Researcher: A lone tryptophan sits at one edge of the binding site on our target, a putative deoxycytidylate deaminase.

The target sequence is: MAWDDLSNRWQEYFIKELHLIASMSKDVDTKVGAIIIDTKEKVVVAKGYNDLPRGVFHKVERNSRPMKYKFTVHAEQNALYNALYSGTKVKGLSMLCTLFSCSTCCGGVIQSGIQEFICPTPDWEYPSLKDDFPVTKAMYSESGVRILHDERLVYEGR

The starting minibinder, 85 residues long, is: SLREEVLDIAKKSDDADEELYNLVEQMSDDELEELKEELKKAIRKAKTPRKKQIYWHLFMLAEYALEGGNYSEDDFEVLFMVMIG

The two are predicted to dock like this:
């Protein structure tokens, strides 16, 4: 069963949980959430938001530019690592994220066996990311990970 | 009660069951609010990450049925426990 085979009611249910997870982020600029769902069983099996690793102290300078790029684990990575930490199988499942993945997170999504990735359409021309997007698109296309764009996944909470 | 039936099924199974969804949809708002509080207690006592996930799944189904959107600090604390397993 694929994401687009789910009823609108189930899709809205999962998007509500995705946004709740994103709201937990302490990032001052961009709060990102990710969940891994089993579309057949209709359940979330793992969750993550962009955050510092467990036990690393939160300080304002660590949650903002430029140091956040050194300290923060991405939402996609955290969802996958939380699944690993709990012993939860993710092969063949679907990941929802509030943003399109960078090339590094894309590698993790592919290697974990996630079969489809649902996300908003990015601004393909965004200056800091425009050169990375083609790399990510190529890897998803070649690996066979199915990409679905759904603009309801955008999280605008601050 | 429907609340007791839902909790009993969830305790016995490691699977999200479509029957649980249907039972939650039949519950009154008062029963749903009580179910949410019992599920948080169950999450805190749960021995496995999978059981925490199932209990939280039911919490979210009840929240969706209530058409709620306001979460307490205790709700976020429990969600964090579920997230990290």
């Amino acid at each position: 069963m694929a994401w687009d085979d789910l009823s609108n009611r189930w899709q809205e249910y999962f998007i509500k949980e995705l946004h709740l997870i994103a709201s937990m982020s302490k990032d001052v600029d961009t709060k990102v959430g990710a969940i891994i769902i089993d579309t057949k069983e209709k359940v979330v099996v793992a969750k993550g938001y962009n955050d510092l690793p467990r036990g690393v102290f939160h300080k304002v300078e660590r949650n903002s530019r430029p140091m956040k790029y050194k300290f923060t684990v991405h939402a996609e990575q955290n969802a996958l690592y939380n699944a690993l930490y709990s012993g939860t199988k993710v092969k063949g499942l679907s990941m929802l994220c509030t943003l399109f993945s960078c090339s590094t997170c894309c590698g993790g999504v592919i290697q974990s066996g996630i079969q489809e990735f649902i996300c908003p359409t990015p601004d393909w021309e965004y200056p800091s990311l425009k050169d990375d997007f083609p790399v990510t698109k190529a890897m998803y296309s070649e690996s066979g990970v199915r990409i679905l764009h759904d603009e309801r996944l955008v999280y605008e909470g601050r | 009660s429907l609340r007791e039936e839902v909790l009993d099924i969830a305790k016995k199974s490691d699977d999200a069951d479509e029957e649980l969804y249907n039972l939650v949809e039949q519950m009154s708002d008062d029963e749903l609010e009580e179910l949410k509080e019992e599920l948080k207690k169950a999450i805190r006592k749960a021995k496995t990450p999978r059981k925490k996930q199932i209990y939280w799944h039911l919490f979210m189904l009840a929240e969706y049925a209530l058409e709620g959107g306001n979460y307490s600090e205790d709700d976020f604390e429990v969600l964090f426990m579920v997230m990290i397993g």

What is the evidence for each mutant?

Modeller: All structures and binding effects here are predicted by computation, with none measured at the bench. Every substitution is in the binder, and each mutant is compared with the baseline, the best design up to that point.

Researcher: Is it correct to say that G68->D/I84->Y outperforms the starting design?

Modeller: Yes, it is predicted to, and it becomes the baseline. In helix 5, Y84 keeps the isoleucine's contact with target R54 and also reaches target Y49, while binder M83 gains target M24. Loop residue 68 loses its backbone hydrogen bond to target K16. The broader aromatic surface may help, but the substitutions cannot be credited separately.

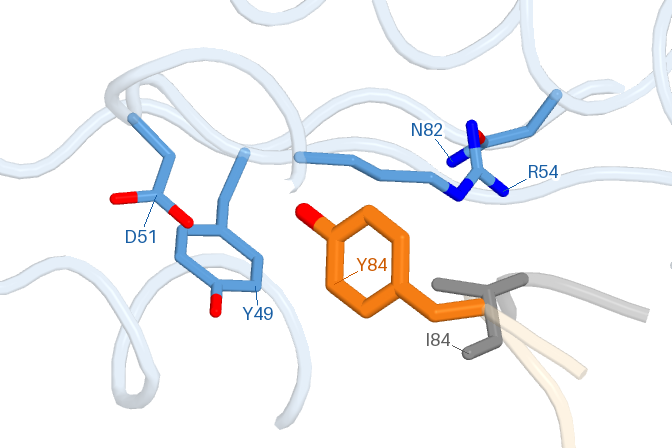
I84->Y beside target Y49, D51, R54 and N82, with the old side chain gray, the new one orange and target residues blue. Only one of the repeated predictions is pictured each time, with dashes for its possible hydrogen bonds; some don't hold up in repeat predictions, and the text doesn't count them.

Researcher: Is A16->G/L79->V favourable or unfavourable for binding?

Modeller: Strongly unfavourable, as predicted. Loop residue A16 only grazes target E41 and V43, whereas L79 in helix 5 nestles among target L20, I21, M24 and K47. The mutant has no reliable placement. Valine may be too short for that patch, though glycine's flexibility could also contribute.

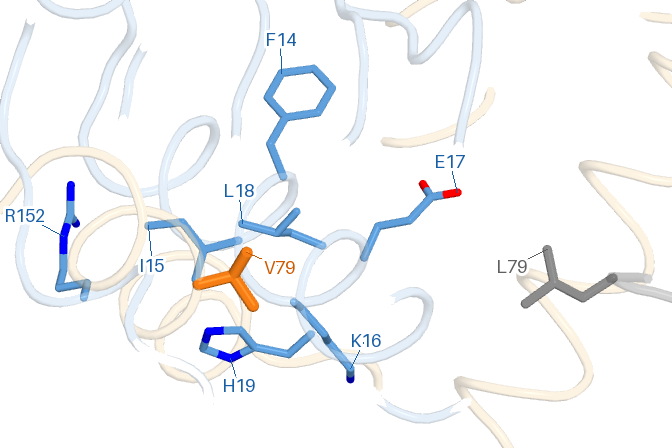
L79->V, overlaid on the earlier design's pose, with target residues including K16, E17, L18 and H19.

Researcher: Would you expect D17->Y to loosen the binder's hold?

Modeller: Yes, the modelled hold loosens greatly. D17, in helix 2, has no lasting target contact, and the mutant cannot be placed with confidence, so the contacts do not explain this loss.

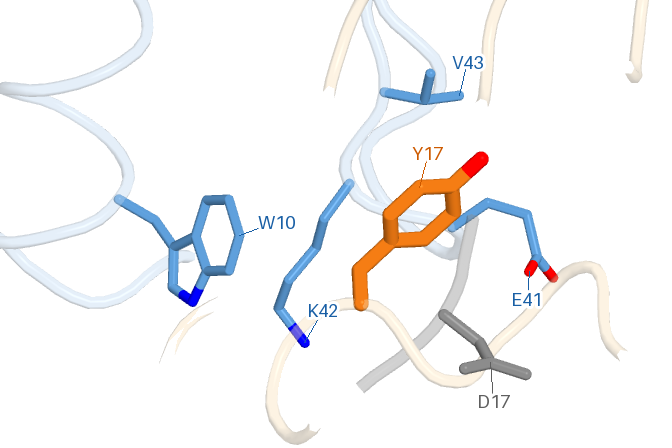
D17->Y near target W10, E41, K42 and V43.

Researcher: Is M83->I an improvement or a regression?

Modeller: A large predicted regression. M83, in helix 5, lies against target M24, K47, G48 and Y49, and no dependable complex emerges with isoleucine. Both are hydrophobic, so the site probably suits methionine's long, flexible, unbranched shape.

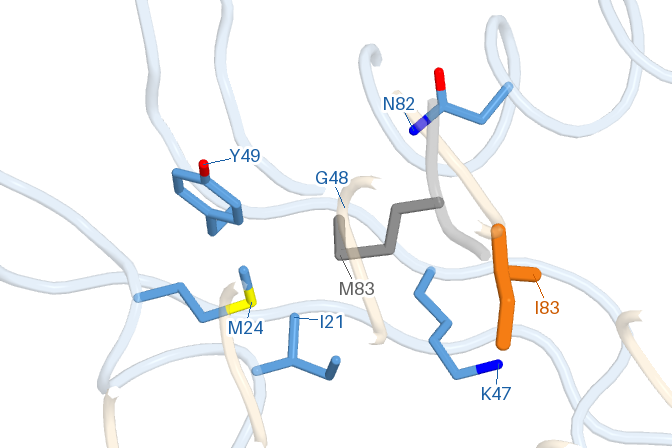
M83->I, superimposed on the earlier design's pose, with target M24, K47, G48 and Y49.

Researcher: Is it fair to say that G69->N outperforms the baseline?

Modeller: Yes, in the predictions, and it is carried forward. The loop glycine merely brushes target K16, but asparagine hydrogen-bonds to it. Binder M60 also gains contact with that lysine, and binder D68 a backbone hydrogen bond. The loop seems to offer the charged amine a better polar setting.

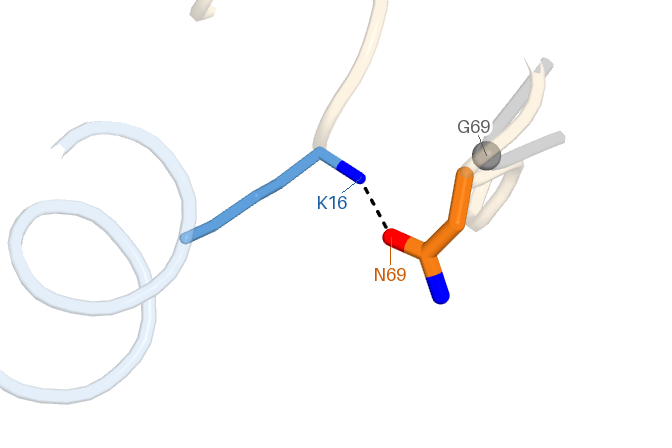
G69->N next to target K16.

Researcher: Tell me whether N69->L is favourable or unfavourable.

Modeller: It is computed to be highly unfavourable. Leucine's side chain cannot replace the loop's hydrogen bond to target K16, and the binder's position becomes uncertain. The two residues are similar in size, which suggests that polarity matters here.

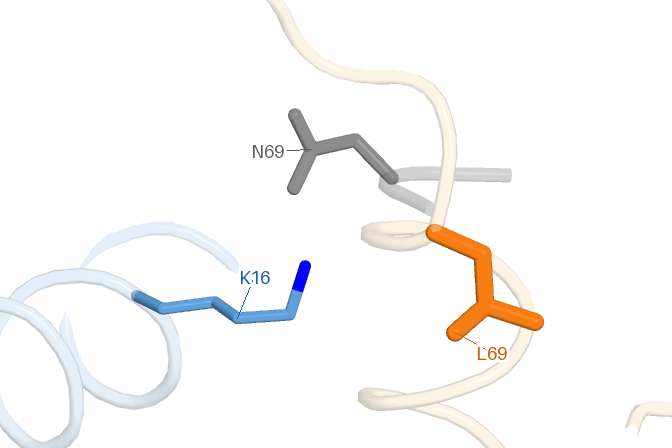
N69->L, laid over the earlier design's pose, with target K16.

Researcher: Should E63->S/Y84->N weaken the grip?

Modeller: Yes, the expected grip is far weaker. In helix 4, E63 rests against target K16, while serine makes no steady contact. Y84 touches target Y49 and R54 and hydrogen-bonds to target D51; asparagine offers just a hydrogen bond to R54. Binder M83 also loses target I21 and a backbone hydrogen bond to R54. Either shortened side chain could be responsible.

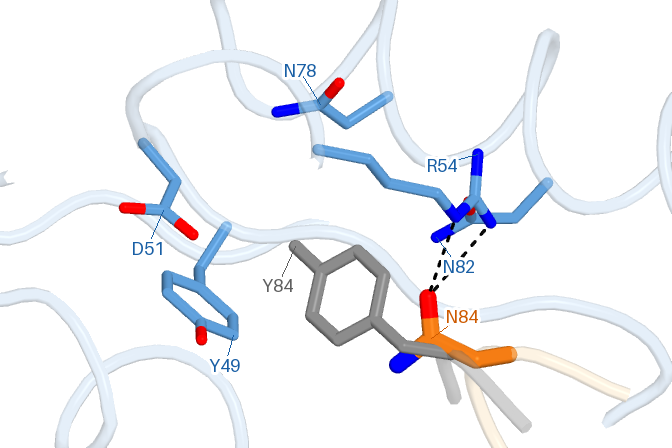
Y84->N among target Y49, D51, R54, N78 and N82.

Researcher: Does Y71->W improve on the baseline or fall behind it?

Modeller: It falls far behind in predicted binding. Either ring at this loop position meets target L20, but with tryptophan, binder M60, D68 and N69 all lose their contacts with target K16. Binder E63 gains a backbone hydrogen bond to it, apparently too little compensation. The bulkier ring may disturb the arrangement around the lysine.

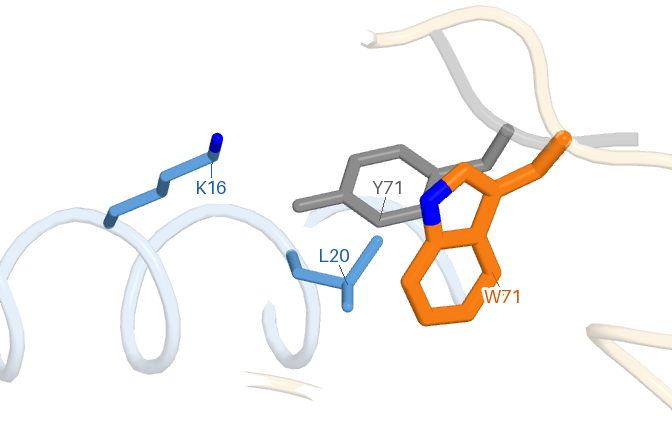
Y71->W alongside target K16 and L20.

Researcher: Would it be accurate to say that H57->I/Y64->F beats the baseline?

Modeller: No, it is modelled to underperform badly. Both sit in helix 4. H57 hydrogen-bonds to target Y13 and leans on it and target V43. Y64 lies across target R9, Y13 and K16, hydrogen-bonding to target E12 and the R9 backbone. Both replacements remove polar groups, and isoleucine also trades a flat ring for a branched chain. Without a trustworthy complex, this pair cannot tell us which change matters.

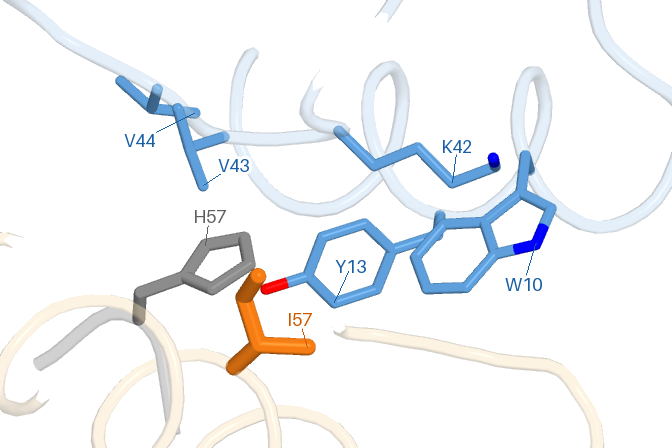
H57->I near target W10, Y13, K42, V43 and V44.

Researcher: Is Y21->N favourable for binding, or unfavourable?

Modeller: Favourable, by prediction, so it joins the baseline. This helix 2 position still touches the tryptophan, target W10, and now hydrogen-bonds to the backbone of target E41 and K42. Binder E18 gains contacts with those two as well, although binder F76 loses target M24 and binder M83 loses target I21. A small amide plausibly lets the helix approach the target's backbone.

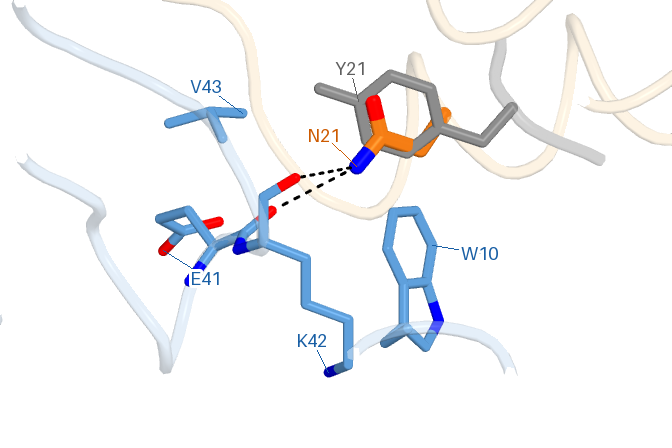
Y21->N with target W10, E41, K42 and V43.

Researcher: Do you expect L61->V to loosen the hold?

Modeller: Yes, the computed hold loosens. From helix 4, leucine spans target W10 and Y13, while valine meets only Y13. It appears too short to reach both rings.

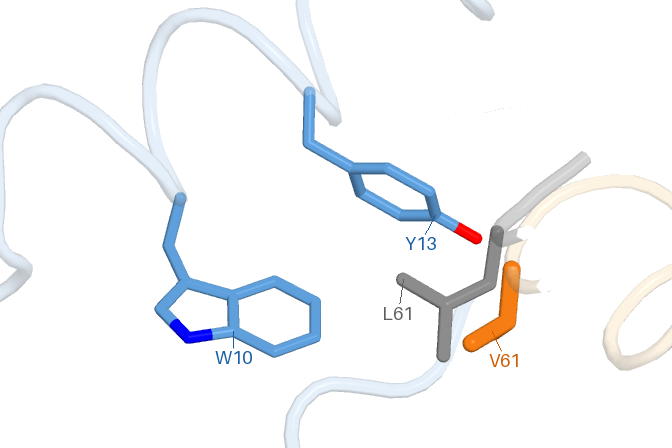
L61->V beside target W10 and Y13.

Researcher: For binding, is M83->S an improvement or a regression?

Modeller: A steep regression, as modelled. Methionine's packing against target M24, K47, G48 and Y49 disappears, as does its backbone hydrogen bond to target R54. Serine makes only a backbone hydrogen bond to target N82, and binder Y84 loses its bond to target D51. Together with the isoleucine result, this suggests that both nonpolar bulk and shape count.

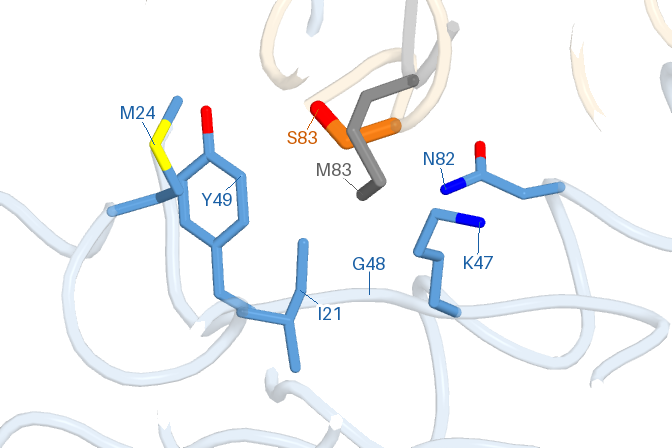
M83->S among target M24, K47, G48, Y49 and N82.

Researcher: Is it correct that D17->Y/E25->D outperforms the baseline?

Modeller: Yes, predicted binding improves, and both helix 2 substitutions are kept. D17 touches target E41 in this baseline, whereas Y17 rests on target V43. D25 preserves the salt bridge to target R9. Binder E18 loses target E41 and K42, but binder W56 gains target L20, and binder Y64 and Y71 gain hydrogen bonds to target E12 and K16, respectively.

Researcher: Why does D17->Y fare so differently here?

Modeller: Its surroundings differ. Having N21 instead of a tyrosine one helical turn away may leave room for the ring, or D25 may shift how the helix sits. Neither explanation is tested in isolation.

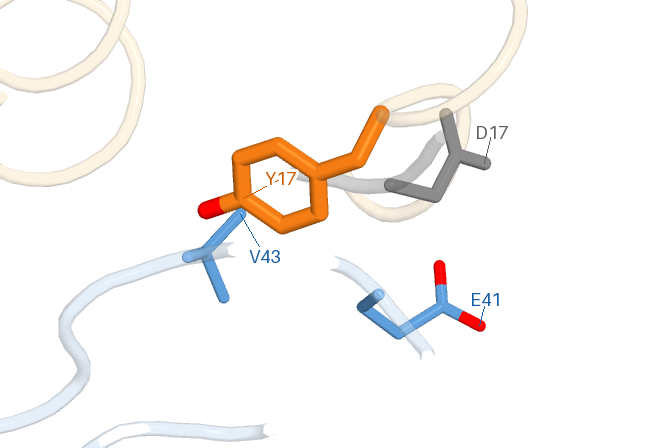
D17->Y next to target E41 and V43.

Researcher: Would you class F76->D as favourable or unfavourable?

Modeller: Very unfavourable, according to the prediction. F76, in helix 5, covers target L20 and M24, while aspartate retains only M24. Binder H57 also loses its hydrogen bonds to target Y13, and binder M60 its contact with target K16. A charge is probably costly against this greasy patch.

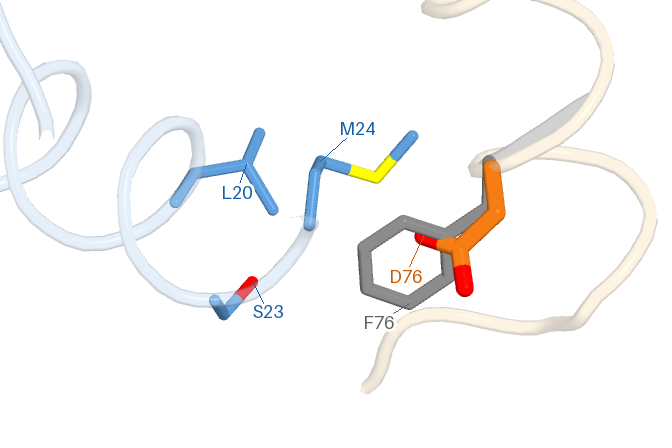
F76->D near target L20, S23 and M24.

Researcher: Would Q53->N/Y64->F loosen the binder's hold?

Modeller: No, it is expected to tighten it, and both helix 4 substitutions are retained. Q53 rests against target V45, whereas N53 hydrogen-bonds to the backbone of target V44. F64 keeps the ring's contacts with target R9, E12, Y13 and K16 but lacks the hydrogen bond to E12, and binder H57 loses one to Y13. The hydroxyl thus seems dispensable here. That casts suspicion on H57->I in the earlier pair, although the baselines differ.

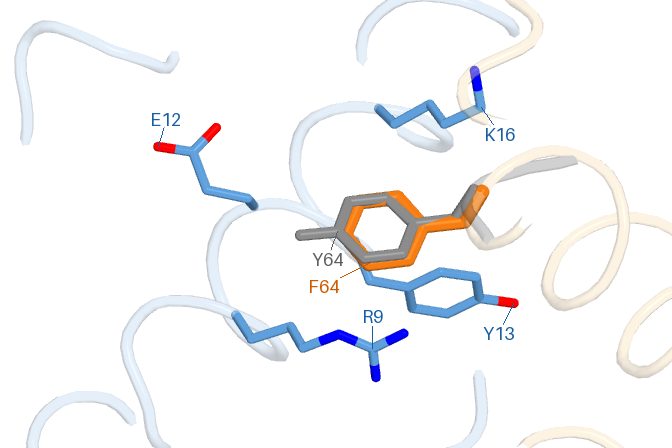
Y64->F against target R9, E12, Y13 and K16.

Researcher: Which design ranks highest overall?

Modeller: That last mutant, which carries D17->Y/Y21->N/E25->D/Q53->N/Y64->F/G68->D/G69->N/I84->Y. It is predicted to bind far better than the start, with a confidently modelled interface.

Its sequence is: SLREEVLDIAKKSDDAYEELNNLVDQMSDDELEELKEELKKAIRKAKTPRKKNIYWHLFMLAEFALEDNNYSEDDFEVLFMVMYG

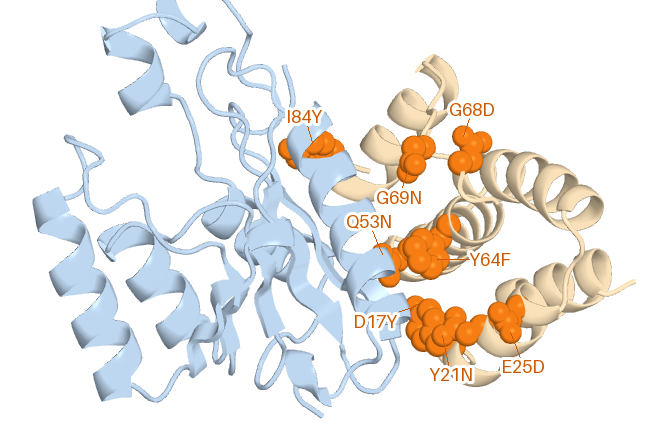
The whole final complex, with the target pale blue, the binder pale orange and side chains that differ from the start as orange spheres.

Researcher: So what does this target want from a binder?

Modeller: The predictions favour a nonpolar centre supplied by binder helices 4 and 5. Binder M60, L61 and F64 cover the target helix around W10, Y13 and K16, with leucine's reach preferred at 61. Binder W56 hydrogen-bonds to target E17, and binder H57, against target V43, seems best retained. Binder F76, L79 and F80 cover the patch around target L20 and M24. Methionine is favoured at binder position 83 and tyrosine fits at 84, facing target Y49 and R54.

Around that centre, they favour polar partners: binder D68, N69 and Y71 for target K16, and binder N53 for the backbone of target V44. Asparagine is also preferred at binder position 21, although only its contact with target W10 persists in the final complex. Tyrosine at binder position 17 depends on context.

They disfavour shortening the central hydrophobic side chains, isoleucine or serine at binder position 83, a negative charge at 76, a nonpolar side chain at 69, and a bulkier ring at 71.